# Substitutions in a nanobody against a PqqD family peptide chaperone

The target is the HPr-rel-A system PqqD family peptide chaperone from Oceanospirillales.

Target sequence: MTQVASCRFDLDPRIQLCALGDQLLAFHQASGDTHLLEGVAAELVNRLAEAPLTREALEQLDSTDLQISLSRLMMELDHLGIVRARECE

Starting nanobody, numbered sequentially rather than by an antibody scheme: QVQLQESGGGSVQAGGSLRLSCVASGSTVSIRLMDWYRQAPGKQRELVAGISSDGSTAYGDFVKGRFTISRDNAKNTVYLQMDSLKPEDTAVYYCAAFSISRGRTASYYWGHGTQVTVSS

All structures and binding outcomes here are computer predictions, not measurements.

## Trial 1: Ser52Asn

Ser52, in the binder's CDR2 loop, hydrogen bonds to target Arg72. What does Ser52Asn do?

Prediction: The modelled interaction is essentially unchanged, so the starting design remains the baseline. Asn52 keeps the bond and adds another to target Glu76, which may contribute little because that glutamate already has polar partners.

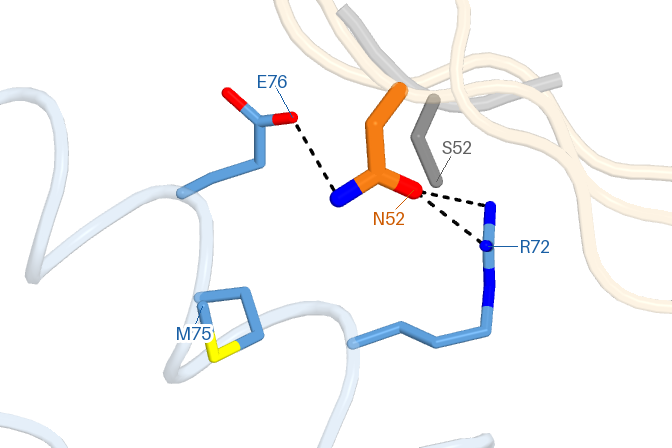
Ser52Asn, with the old side chain gray, the new one orange, and target Arg72, Met75 and Glu76 blue. The close-ups each come from a single predicted structure, whose polar contacts are dashed; the discussion ignores those that don't recur across predictions.

## Trial 2: Asp35Thr and Thr105Gly

Binder Asp35 in CDR1 forms a salt bridge with target Arg72, while Thr105 in CDR3 rests against target Glu38. What follows from Asp35Thr with Thr105Gly?

Prediction: The modelled interaction gets weaker, and the binder cannot be placed reliably. Losing the charge or making CDR3 more flexible could each be responsible.

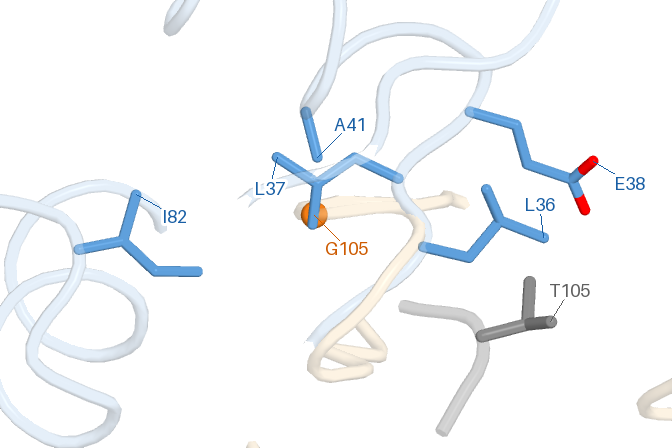
Thr105Gly, overlaid on the earlier pose, near target Leu36, Leu37 and Glu38.

## Trial 3: Ile100Pro

Ile100 in CDR3 makes hydrophobic contact with target Leu80. How does Ile100Pro fare?

Prediction: Proline weakens the modelled interaction. It still meets Leu80, and the binder even gains a hydrogen bond from Arg32 to target His79 and a salt bridge from Arg102 to target Asp33. These contacts do not explain the decline, though proline's restricted backbone may suit the loop poorly.

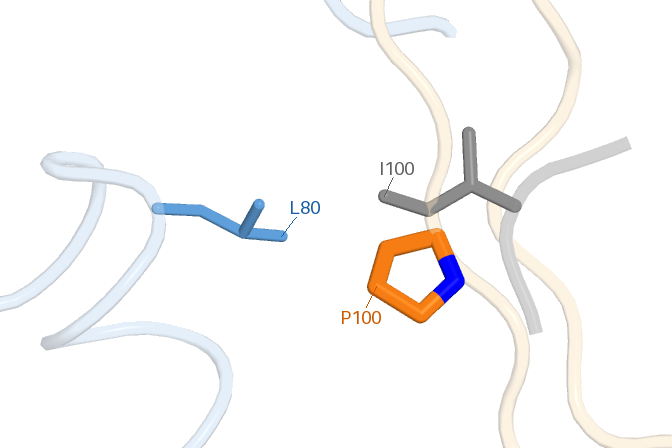
Ile100Pro beside target Leu80.

## Trial 4: Val29Phe and Arg104Tyr

Val29 in CDR1 has no consistent target contact. Arg104 in CDR3 lies against target His35 and shares a backbone hydrogen bond with target Leu36. What happens with Val29Phe and Arg104Tyr?

Prediction: The modelled interaction gets stronger, and both substitutions enter the baseline. Phe29 finds no lasting partner and Tyr104 only grazes Leu36, so the contacts leave the gain unexplained, and neither change can be credited alone.

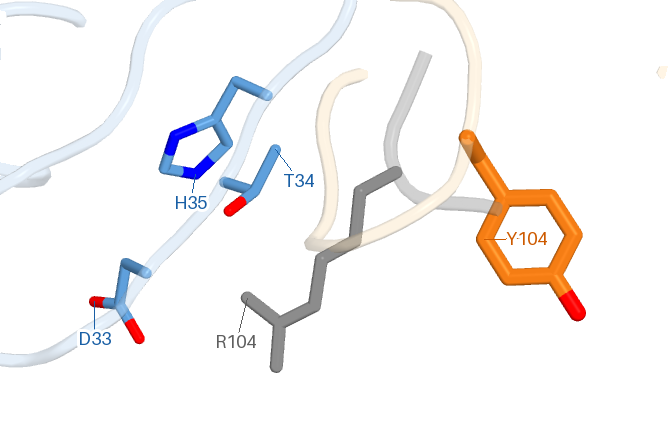
Arg104Tyr with target Asp33, Thr34 and His35.

## Trial 5: Tyr108Trp

Tyr108 in CDR3 sits against target Val40 and Ile68. What is the effect of Tyr108Trp?

Prediction: The result is a weaker modelled interaction. Trp108 retains Ile68 but loses Val40, suggesting that the larger ring fits this spot less well.

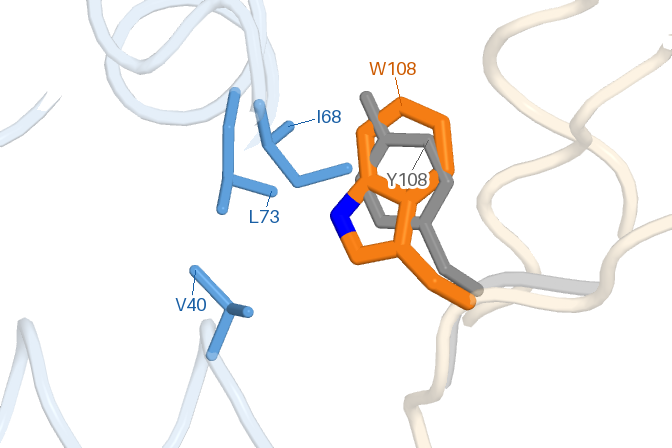
Tyr108Trp with target Val40, Ile68 and Leu73.

## Trial 6: Gly50Trp

Gly50 in CDR2 makes only glancing contact with target Arg72. How does the interface respond to Gly50Trp?

Prediction: The modelled interaction becomes far weaker, with no dependable binding arrangement. There is probably no room for a bulky ring beside Arg72.

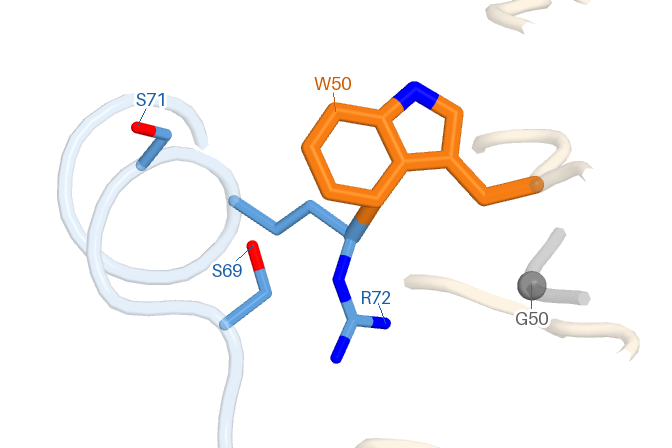
Gly50Trp with target Ser69, Ser71 and Arg72.

## Trial 7: Ser99Ala

Ser99 in CDR3 has no regular partner on the target. Does Ser99Ala matter?

Prediction: Yes, the modelled interaction grows stronger, and Ala99 joins the baseline. It has no regular partner either, but binder Tyr104 now settles against target Leu36. The benefit may be indirect, through the shape of the loop.

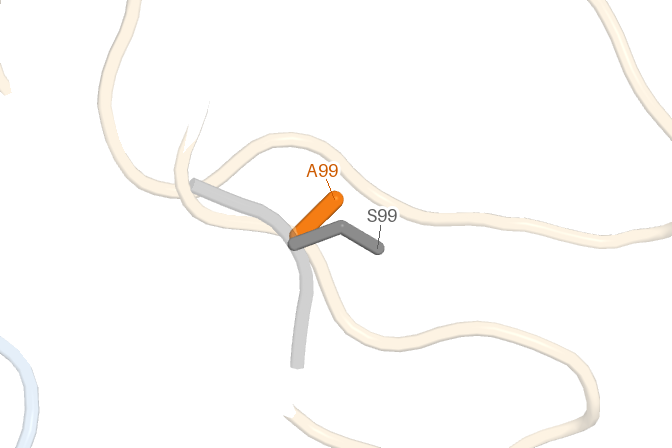
Ser99Ala, with no target residue near enough to draw.

## Trial 8: Ile31Val

Ile31 in CDR1 makes no persistent contact with the target. What comes of shortening it with Ile31Val?

Prediction: The modelled interaction holds about level, and the baseline keeps isoleucine. Val31 also lacks a persistent contact, which may explain the tolerance. A new hydrogen bond from binder Gln44 to the backbone of target Ser63 brings no evident benefit.

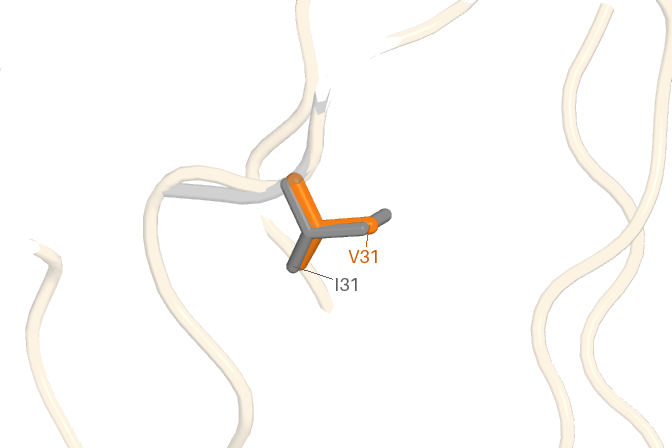
Ile31Val, with no target residue within drawing range.

## Trial 9: Asp35Leu

Binder Asp35 pairs its negative charge with target Arg72. What does the similarly sized but nonpolar replacement Asp35Leu do?

Prediction: It makes the modelled interaction far weaker. The binder docks differently, with Leu35 just brushing target Leu25. Together with trial 2, this suggests that the salt bridge helps set the binder's position.

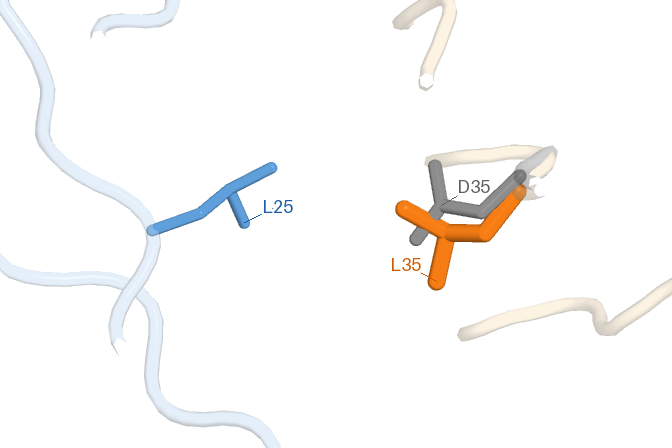
Asp35Leu near target Leu25, with the old binder overlaid on the new pose.

## Trial 10: Phe98Tyr

Phe98 in CDR3 nestles among the target's helical residues Ala41, Leu73, Glu76 and Leu77. How does adding a hydroxyl through Phe98Tyr play out?

Prediction: A much weaker modelled interaction results. Tyr98 keeps only Ala41 and Leu73, probably because this largely hydrophobic site accommodates the longer, polar-tipped side chain poorly.

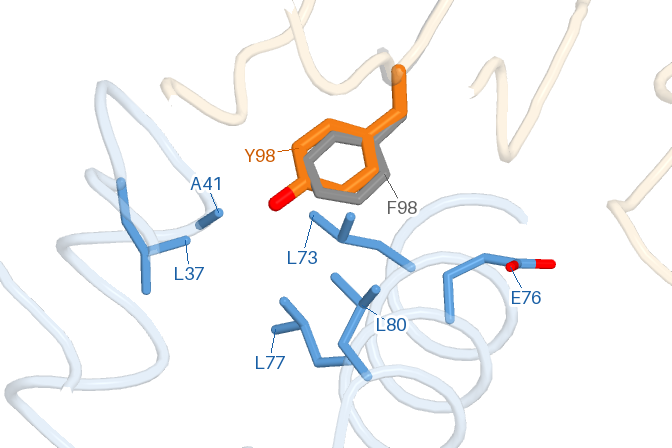
Phe98Tyr among target Leu37, Ala41, Leu73, Glu76, Leu77 and Leu80.

## Trial 11: Leu33Thr and Ser52Lys

Leu33 in CDR1 lies along target Arg72, Leu73 and Glu76, and binder Ser52 hydrogen bonds to that same arginine. What do Leu33Thr and Ser52Lys do together?

Prediction: The modelled interaction weakens sharply, and the binder's placement becomes uncertain. Threonine may cover the helix less well, and lysine may be repelled by Arg72, but their effects cannot be separated.

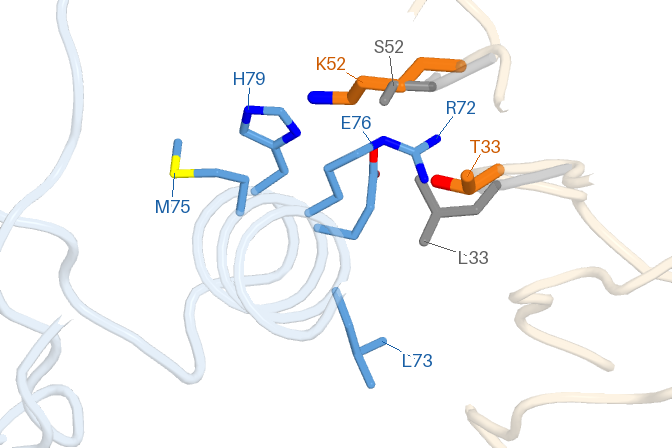
Leu33Thr and Ser52Lys, overlaid on the earlier pose, near target Arg72, Leu73 and Glu76.

## Trial 12: Gly50Ala and Ile100Val

Binder Gly50 skims target Arg72, and binder Ile100 leans on target Leu80. What is the outcome of Gly50Ala with Ile100Val?

Prediction: Small as the changes are, the modelled interaction gets far weaker. Both positions keep their contacts, and binder Ser56 gains hydrogen bonds to Arg72, but binder Asp35 loses its salt bridge. Alanine might nudge the arginine away, which would fit trial 6, although valine could also contribute.

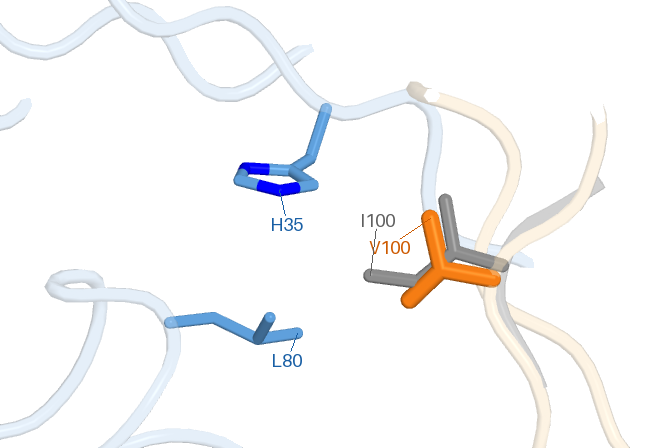
Ile100Val with target His35 and Leu80.

## Trial 13: Ile51Tyr and Ser52His

In CDR2, Ile51 lightly contacts target Arg72 and Ser52 hydrogen bonds to it. Where do Ile51Tyr and Ser52His lead?

Prediction: The modelled interaction comes out weaker. Tyr51 still only brushes Arg72, while His52 bonds to target Glu76 and His79, and binder Tyr108 reaches target Leu73. Binder Ser53, however, loses its hydrogen bonds to Glu76, so the new contacts may displace more useful ones.

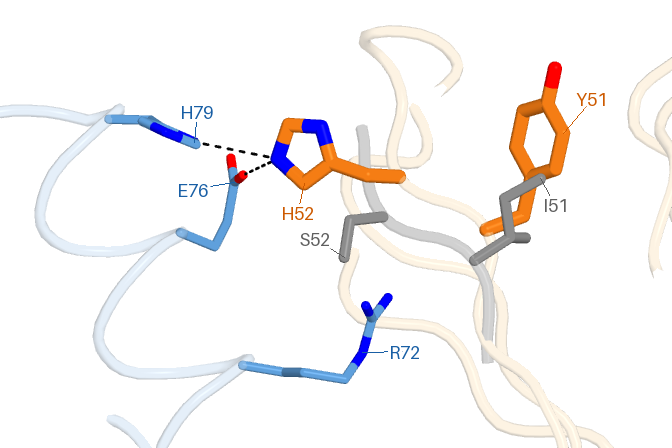
Ile51Tyr and Ser52His with target Arg72, Glu76 and His79.

## Trial 14: Tyr108Asp

Binder Tyr108 contacts the hydrophobic target residues Val40 and Ile68. What happens when Tyr108Asp puts a small, charged side chain there?

Prediction: The modelled interaction strengthens, and Asp108 is carried into the baseline. It keeps both contacts and adds a hydrogen bond to the backbone of Val40. That residue begins a helix, where exposed backbone NH groups often favor aspartate, a plausible reason for the gain.

Elsewhere, binder Arg45 meets target Leu66, binder Ala96 meets Ile68, and binder Ser53 bonds to target His79. The bond from binder Ser52 to target Arg72 disappears, so it seems dispensable.

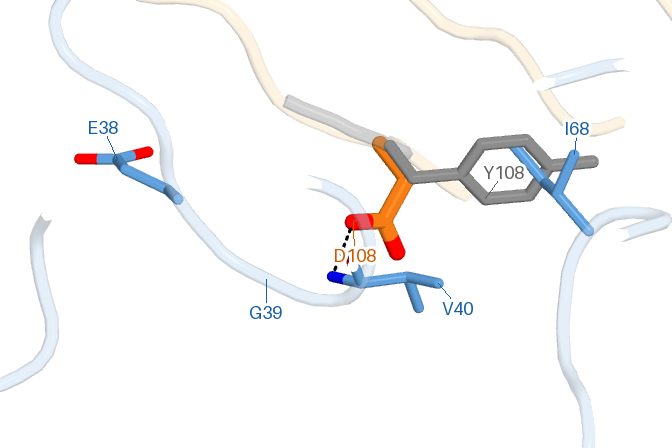
Tyr108Asp with target Glu38, Gly39, Val40 and Ile68.

## Trial 15: Ile100Tyr and Asp108Met

Binder Ile100 touches target Leu80, while binder Asp108 bonds to the backbone of target Val40 and touches target Ile68. How do Ile100Tyr and Asp108Met compare?

Prediction: This pair gives a weaker modelled interaction. Tyr100 keeps Leu80 and bonds to target His35, but Met108 merely rests against Val40. Among other shifts, binder Ala96 loses Ile68. The missing backbone bond is a likely cost, though neither substitution is tested alone.

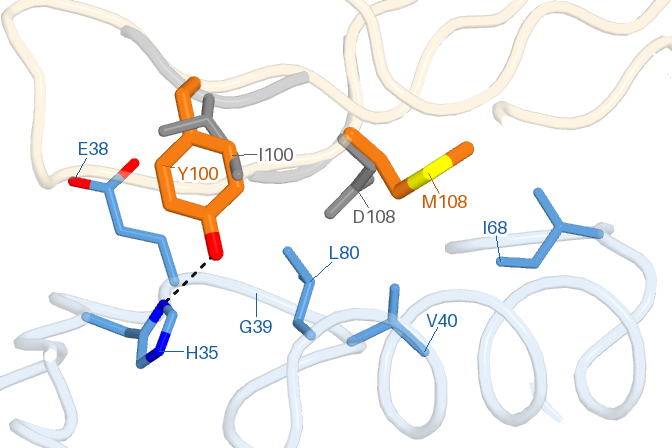
Ile100Tyr and Asp108Met with target His35, Val40, Ile68 and Leu80.

## Trial 16: Phe98Leu

In this baseline, binder Phe98 contacts target Ala41, Leu73, Glu76, Leu77 and Leu80. What does Phe98Leu change?

Prediction: The modelled interaction gets weaker. Leu98 reaches only Glu76, and a restored bond from binder Ser52 to target Arg72 does not compensate. Being hydrophobic appears insufficient here without the ring's size and shape.

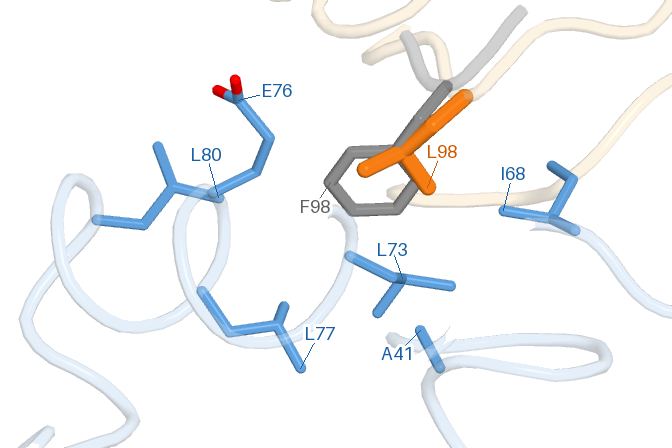
Phe98Leu among target Ala41, Ile68, Leu73, Glu76, Leu77 and Leu80.

## Trial 17: Arg32Phe and Asp108Leu

Arg32 in CDR1 forms a salt bridge with target Glu76 and touches target Leu80. Binder Asp108 contacts target Val40 and Ile68, bonding to the valine's backbone. What results from Arg32Phe with Asp108Leu?

Prediction: The modelled interaction is far weaker. Phe32 retains Leu80, and Leu108 retains Val40 and Ile68, but the salt bridge and backbone bond vanish. Binder Arg45, Ala96 and Trp110 also lose contacts along target Leu66 to Ile68. Hydrophobic contact apparently cannot replace the polar links, though each substitution's share is unknown.

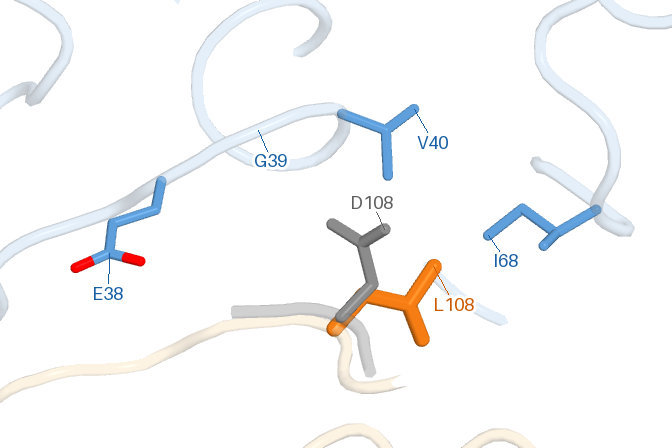
Asp108Leu with target Glu38, Gly39, Val40 and Ile68.

## What this target wants from a binder

The best design is the baseline from trial 14, carrying Val29Phe, Ser99Ala, Arg104Tyr and Tyr108Asp. Its interface is confidently predicted, and its modelled interaction is far stronger than the starting design's.

Final sequence: QVQLQESGGGSVQAGGSLRLSCVASGSTFSIRLMDWYRQAPGKQRELVAGISSDGSTAYGDFVKGRFTISRDNAKNTVYLQMDSLKPEDTAVYYCAAFAISRGYTASDYWGHGTQVTVSS

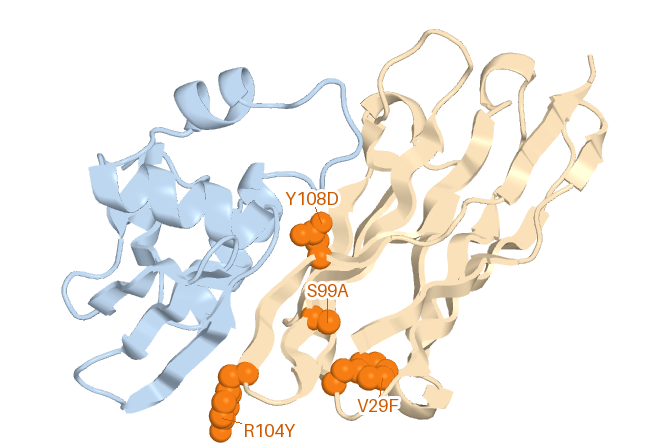
The final complex, with the target pale blue, the binder pale orange and side chains that differ from the start as orange spheres.

Along the target helix spanning Arg72 to Leu80, the predictions favor complementary charges around a fitted hydrophobic center. Binder Asp35 pairs with target Arg72, binder Arg32 pairs with target Glu76, and binder Ser53 hydrogen bonds to target Glu76 and His79. The binder's Leu33, Phe98 and Ile100 supply the nonpolar surface, with phenylalanine preferred at 98 over both tyrosine and leucine.

In CDR3, the predictions favor alanine at 99 and aspartate at 108, where it accepts a hydrogen bond from the backbone of target Val40. The favored design also pairs the backbone of binder Tyr104 and Ala106 with the target's Leu36 to Glu38 stretch, and sets framework Tyr37 and Trp110 against target Ile68.

On the binder, the predictions argue against removing the charge at 35, enlarging Gly50, or placing proline at 100 or tryptophan at 108. More tentatively, since the evidence comes from paired substitutions, they favor keeping Arg32 and Leu33 and avoiding large side chains at 52 and nonpolar ones at 108.